Q: The target is the bacterial doxorubicin resistance ATP-binding protein DrrA.

Target sequence: MSIVEVKDLRKQYDPPKGVLAVDGVSFAIAEGEIFSLLGPNGAGKSTTISMLSCLLRPTGGDAVIDGHSIIRQPQAVKEIIGVVPQDVALYPDMSARENLLFWGRMYGLSGDGLKTRVDEVLELIALVDRQKDRIEKYSGGMKRRVNIGVALLHKPRVLYLDEPTVGIDPQSRRSILDGILALRDQGMTILYTTHYMAEAQELSDRIGIVDHGKMIALGTHEELVRIVGEQARVAARVDRDLDGMVARWRETPGVEQADLEGDEAILLTEDADEVLPRLFEAAAAAGSRITEINVSEPNLEMVFLHLTGRALRE

Starting minibinder: QRVPEEHLLEFFYYNFSEEQYKKFKKKFEEMKKKGELTEEEKKFLELMKKMLERLEKMDKEYKKMQ

Predicted structure:
Amino acid sequence: MSIVEVKDLRKQYDPPKGVLAVDGVSFAIAEGEIFSLLGPNGAGKSTTISMLSCLLRPTGGDAVIDGHSIIRQPQAVKEIIGVVPQDVALYPDMSARENLLFWGRMYGLSGDGLKTRVDEVLELIALVDRQKDRIEKYSGGMKRRVNIGVALLHKPRVLYLDEPTVGIDPQSRRSILDGILALRDQGMTILYTTHYMAEAQELSDRIGIVDHGKMIALGTHEELVRIVGEQARVAARVDRDLDGMVARWRETPGVEQADLEGDEAILLTEDADEVLPRLFEAAAAAGSRITEINVSEPNLEMVFLHLTGRALRE
Amino acid sequence: QRVPEEHLLEFFYYNFSEEQYKKFKKKFEEMKKKGELTEEEKKFLELMKKMLERLEKMDKEYKKMQ
Repeated sequence: MSIVEVKDLRKQYDPPKGVLAVDGVSFAIAEGEIFSLLGPNGAGKSTTISMLSCLLRPTGGDAVIDGHSIIRQPQAVKEIIGVVPQDVALYPDMSARENLLFWGRMYGLSGDGLKTRVDEVLELIALVDRQKDRIEKYSGGMKRRVNIGVALLHKPRVLYLDEPTVGIDPQSRRSILDGILALRDQGMTILYTTHYMAEAQELSDRIGIVDHGKMIALGTHEELVRIVGEQARVAARVDRDLDGMVARWRETPGVEQADLEGDEAILLTEDADEVLPRLFEAAAAAGSRITEINVSEPNLEMVFLHLTGRALRE
Repeated sequence: QRVPEEHLLEFFYYNFSEEQYKKFKKKFEEMKKKGELTEEEKKFLELMKKMLERLEKMDKEYKKMQ
């Protein structure tokens, strides 16, 4: 049974000529499920979150959250969702406990009920032992966990997390992801947005891939990678002119697609054994040298490249 | 050390309904009328006041853009 149902959701800024930021997005989230929107920055992820939070009014379509329309019953929706925006929203000169008390009072909690809920939330985010330290002394990951805690104070049915690992040190990213998995294991329904394939793959029960405001693929990880079938992924590094090499390899026989991802070229091919010699030959002809090459099984980066012709950026 | 107020207001807009905002304003007015406040209540009241002033300013800007 779906607790979140999104149907043909649309947002055009300054219609009819303005940007169509979300162009008919549809998906559903089952109770207790982690659903991820995976896509590049600007693909419509934050605009979708804003509409599902009743912060932006859709220009078309609707969504129903636990039986409440974001258009007709925005107040009811707001009471059953918790939202963790991308930017940290905490008072840095206050402790985690003081921040939780402040926001708990904002939600209308008081007295012993407030204290009990704050204690429960501190357990959920694993910060009981550090609760009196000032937030400004916290790592980025710890600050994020306090913000997640704030969003849990009113006991939401669904939690939205908008790119919660962006700007977070690698060591702290693990603790954020573990915390999210723990919340799901306790029955929380979660909408997660990210542009990192590894996070979507690890966390998600189901994934929606978005690009240019459209849902271009939807399913489990297994269903999505099946889109590229038995294609191989080739990741290559060169000593010079990576952009030029990607362009040349894109035209190389047997290469289905090629694009940049960071400091590597990512290529899709039906037959790596046939294509690899051609990649080396093209590099030599261009005066470049392949310094590293890896061939691997299909992943969500390949799916995105296959569907759009572009690499999914980090 | 000031928090970027814009982030706090964004969090409020994402997470609070208009009815919750009205209840928050009502609680603020009731606390202002309370005789003796603890130091924690005084601090909370000051933060509530600042938040409400910024929300009112942004609401006026929002209405201008409509």

A: All structures and binding outcomes discussed here are computed predictions, not measurements.

Q: What does P4L/F12Y/L47K do to the starting binder?

A: This mutant is predicted to bind more tightly and becomes the reference, the design that further mutations build on. Binder K47 keeps leucine's contacts with target Y91, M94 and F102 and adds a salt bridge to D93, as suits a long side chain with a charged tip. Binder L4 newly reaches target P92, while Y12 stays against target M106. No single mutation can be credited.

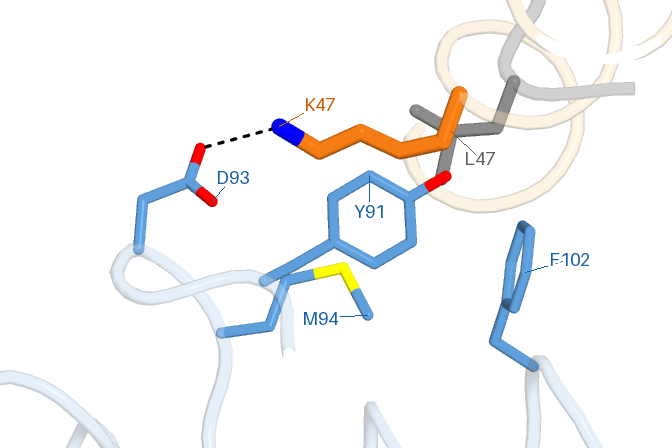
L47K, with the old side chain gray, the new one orange, and target Y91, D93, M94 and F102 blue. Throughout, dashed lines are the polar contacts of just the one model drawn; the text goes by what most predictions agree on, which may be fewer bonds.

Q: How about L4V/S17R/E40Q?

A: It is expected to reduce affinity greatly. The binder cannot be placed reliably, so its new contacts are unknown. In the reference, binder E40 forms a salt bridge with target R105, which neutral glutamine cannot reproduce.

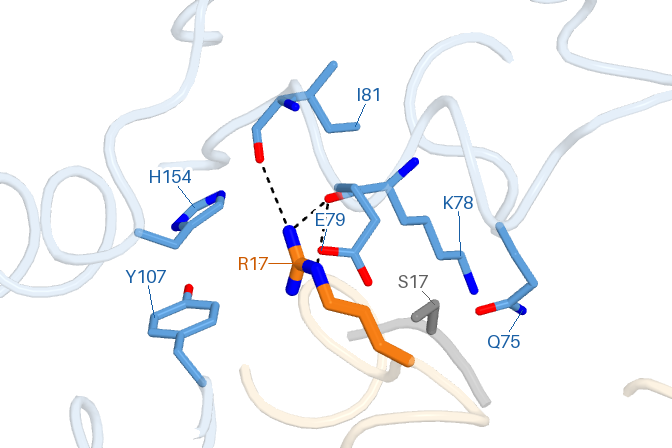
S17R, shown with target Q75, K78, E79 and Y107.

Q: And Q20E/E40A?

A: Binding is predicted to be weaker. Binder E20 rests against target Y107, but A40 loses both the contact with target L101 and the salt bridge to R105, a plausible cause.

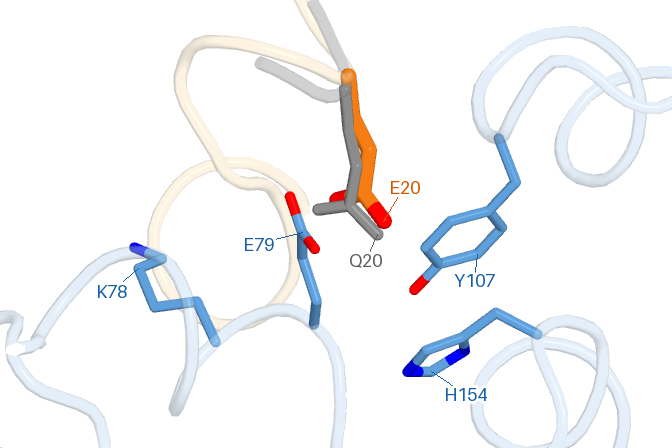
Q20E with target K78, E79, Y107 and H154.

Q: What happens with F16L/E18H?

A: This mutant is predicted to bind much more weakly. Binder L16 still meets target W103, M106 and Y107, and H18 gains a backbone hydrogen bond with target Q75, but binder E40 loses its contacts. Leucine may fill this largely aromatic patch less well than phenylalanine, though its effect is not isolated.

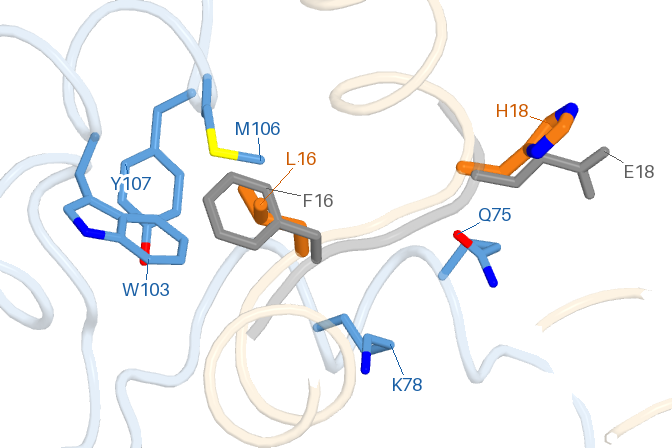
F16L/E18H with target Q75, W103, M106 and Y107.

Q: What about F24I/K27I?

A: The pair is expected to enhance affinity, and this mutant becomes the reference. Binder I24 keeps the contact with target M106 but gives up R105. Binder I27 only grazes target R105 and G108, whereas lysine grazed G108 and S110. These contacts explain little, though removing a positive charge near target R105 might help.

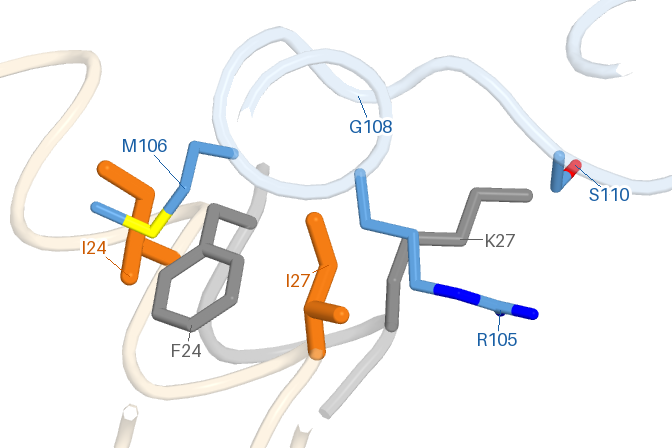
F24I/K27I with target R105, M106, G108 and S110.

Q: How does E41Q/K43R compare?

A: It is predicted to bind more weakly. Binder R43 preserves the salt bridge to target E98 but loses lysine's contact with M94, while binder position 41 remains marginal. Lysine may therefore supply useful packing as well as charge.

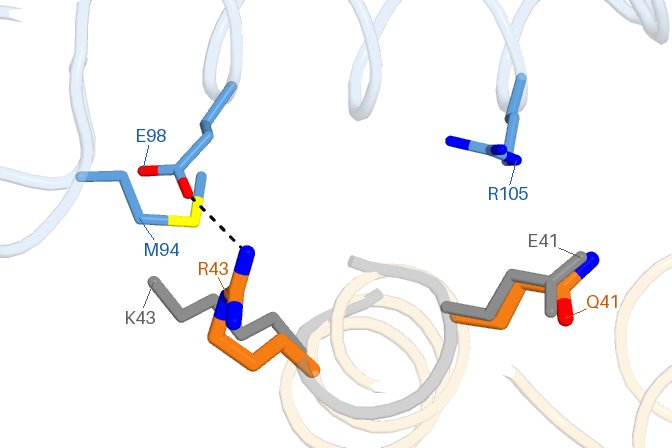
E41Q/K43R with target M94, E98 and R105.

Q: What does S17T/E61K/M65L do?

A: Predicted affinity is about the same, so the reference stays. Binder T17 still lies against target Q75 and K78, without serine's hydrogen bond to Q75. Binder L65 reaches target L55, and position 61 has no lasting contact either way.

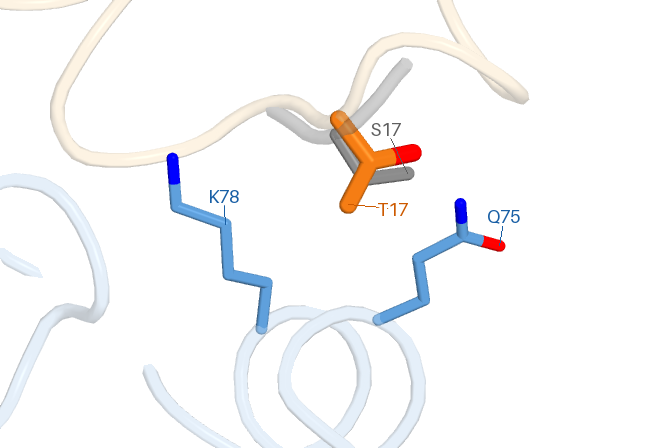
S17T with target Q75 and K78.

Q: And F11L/E19S/F44E?

A: A large drop in affinity is expected. Binder F11 fits among target P85, A89, W103, V150 and A151, and leucine misses V150 and A151. Binder E44 gives up target F102 and pairs with R105, which loses its bridge to binder E40. A new hydrogen bond from binder S19 to target E79 apparently cannot offset the lost hydrophobic packing.

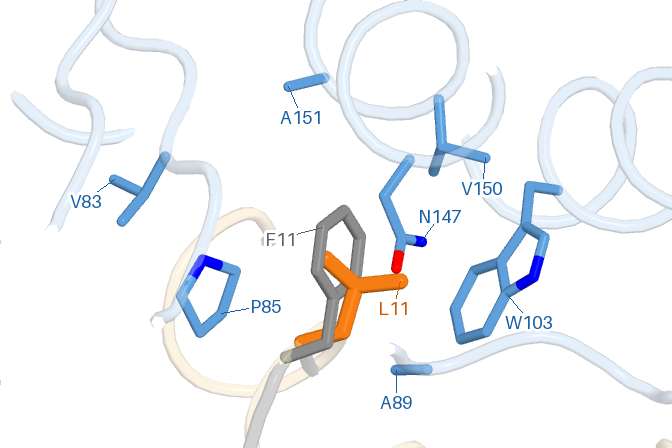
F11L with target P85, A89, W103, V150 and A151.

Q: What about S17T/I24F?

A: Predicted binding is essentially unchanged, and neither mutation is kept. Binder T17 again lacks the hydrogen bond to target Q75, and F24 touches target M106 as isoleucine does.

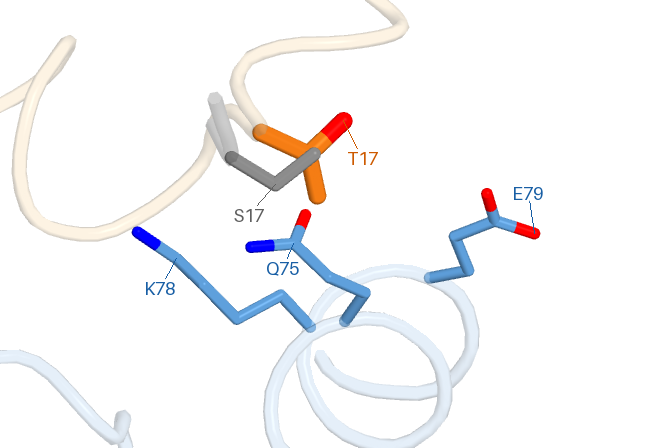
S17T with target Q75, K78 and E79.

Q: How does E10S/F11N/N15F fare?

A: It is predicted to bind far more weakly. Polar N11 in the binder loses the whole hydrophobic pocket. Binder F15 touches target L55 and V83 but cannot make asparagine's hydrogen bond to the V83 backbone. These losses probably outweigh any relief from E10S removing a negative charge near target D87.

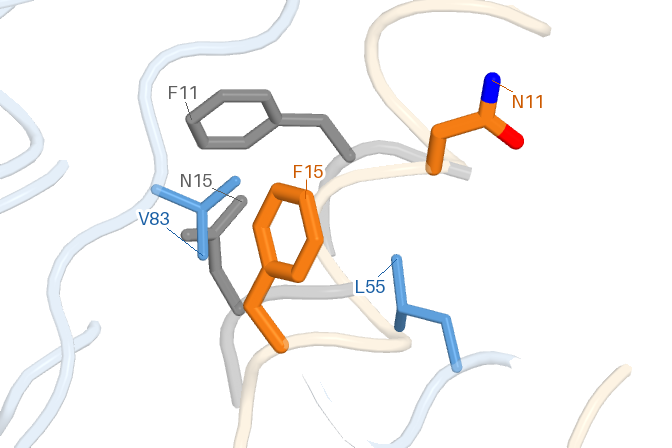
F11N/N15F with target L55 and V83, the old binder superimposed on the new pose.

Q: What comes of E18F/E40D/Y62K?

A: Affinity is expected to hold steady, and the reference stands. Binder D40 retains the contact with target L101 and the salt bridge to R105, suggesting that a shorter acid suffices. Binder F18 and K62 make no persistent contact.

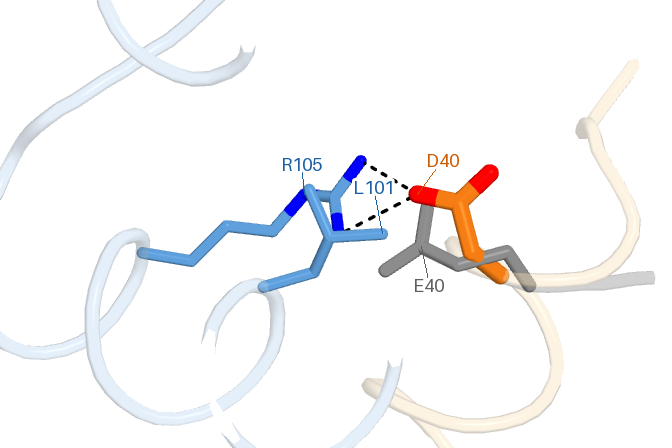
E40D with target L101 and R105.

Q: And I24F/M65L?

A: This mutant is predicted to bind about as tightly as the reference and is not adopted. Binder F24 keeps the contact with target M106, and here L65 finds no stable partner. The tolerance for phenylalanine hints that K27I mattered more in the earlier F24I/K27I pair.

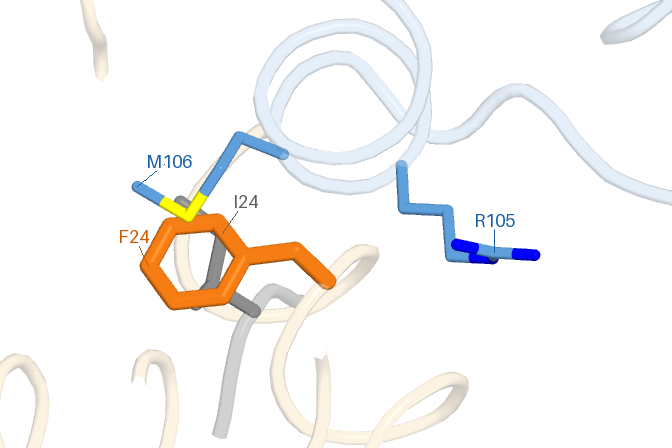
I24F with target R105 and M106.

Q: What happens with F11R/E19L/E41D?

A: It is expected to reduce affinity sharply. Binder R11 loses all of phenylalanine's contacts, the binder shifts, and its Y14 stops packing against target S50 and P85. Binder L19 only brushes target Q75, although D41 gains a salt bridge to target R105. The hydrophobic pocket likely accommodates a charge poorly.

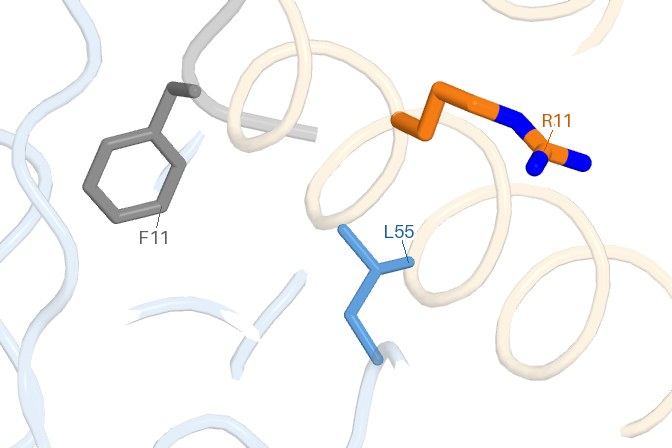
F11R with target L55, the old binder superimposed on the new pose.

Q: How about E10R/I24F?

A: Much weaker binding is predicted. Binder E10 sits near target D87, so arginine might seem attractive, yet it forms no lasting contact. Binder F24 still meets target M106, but binder F11, M31 and K43 lose target A151, R105 and M94, respectively. Since I24F is tolerated in earlier mutants, E10R is the likelier cause, though its own contacts do not show why.

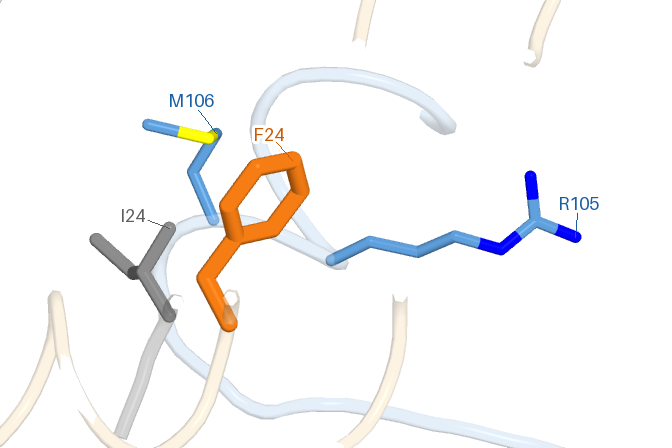
I24F beside target R105 and M106.

Q: What does F44V/M51I do?

A: This mutant is predicted to bind much more weakly. Binder V44 keeps target F102 but loses R105. Binder I51 gives up methionine's contacts with target F102 and W103, merely skimming Y91 and M106. These shorter, branched side chains probably lack the necessary reach.

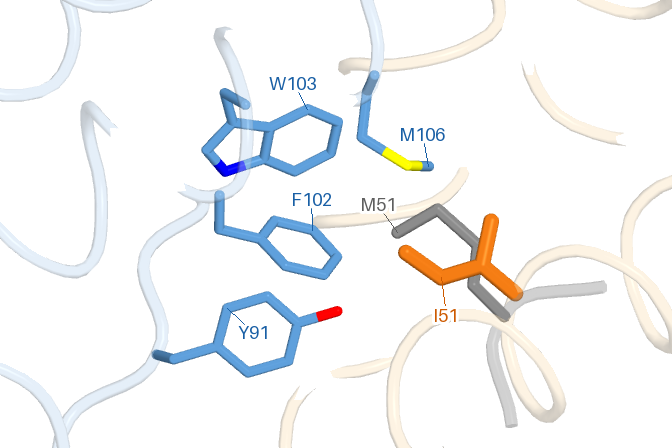
M51I with target Y91, F102, W103 and M106.

Q: And I24F/I27L?

A: The pair is expected to reduce affinity. Binder F24 stays on target M106, and L27 settles against target R105, which loses its contact with binder M31 and its salt bridge to binder E40. Leucine may disturb a better arrangement around that arginine.

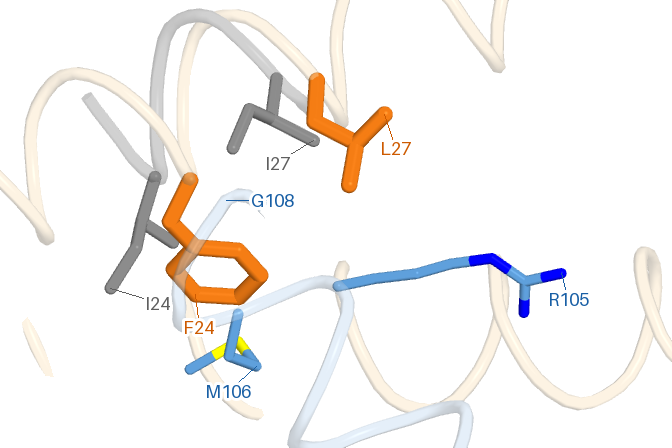
I24F/I27L with target R105, M106 and G108.

Q: Which design is best overall?

A: The one carrying P4L/F12Y/F24I/K27I/L47K. It is predicted to bind much more tightly than the start, with a confidently modelled interface.

Final sequence: QRVLEEHLLEFYYYNFSEEQYKKIKKIFEEMKKKGELTEEEKKFLEKMKKMLERLEKMDKEYKKMQ

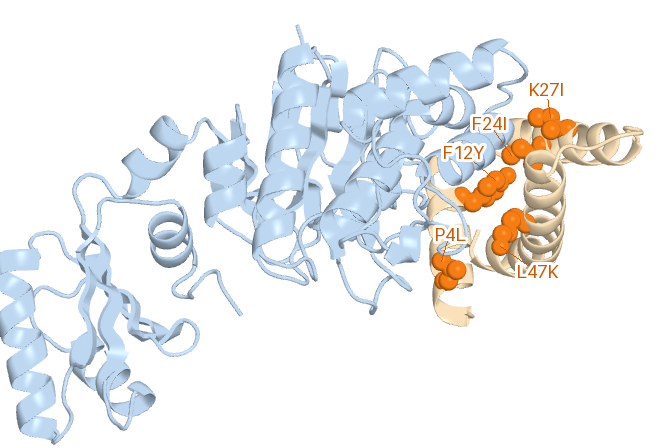
The final complex, with the target pale blue, the binder pale orange and side chains that differ from the start as orange spheres.

Q: What does this target want from a binder?

A: The predictions favor a hydrophobic center, although combined mutations leave individual roles inferred. That means phenylalanine at binder position 11 for the pocket around target W103 and V150, rings at 16 and 44, and methionine at 51. Binder Y14 and N15 add hydrogen bonds to target S50 and the V83 backbone.

Around that center, they favor complementary charges: lysines at binder 43 and 47 for target E98 and D93, and either acid at binder 40 for target R105. Binder position 24 accepts isoleucine or phenylalanine, while 27 appears to prefer isoleucine. They disfavor smaller or polar replacements in the hydrophobic center, losing the acid at 40, and probably arginine at 10.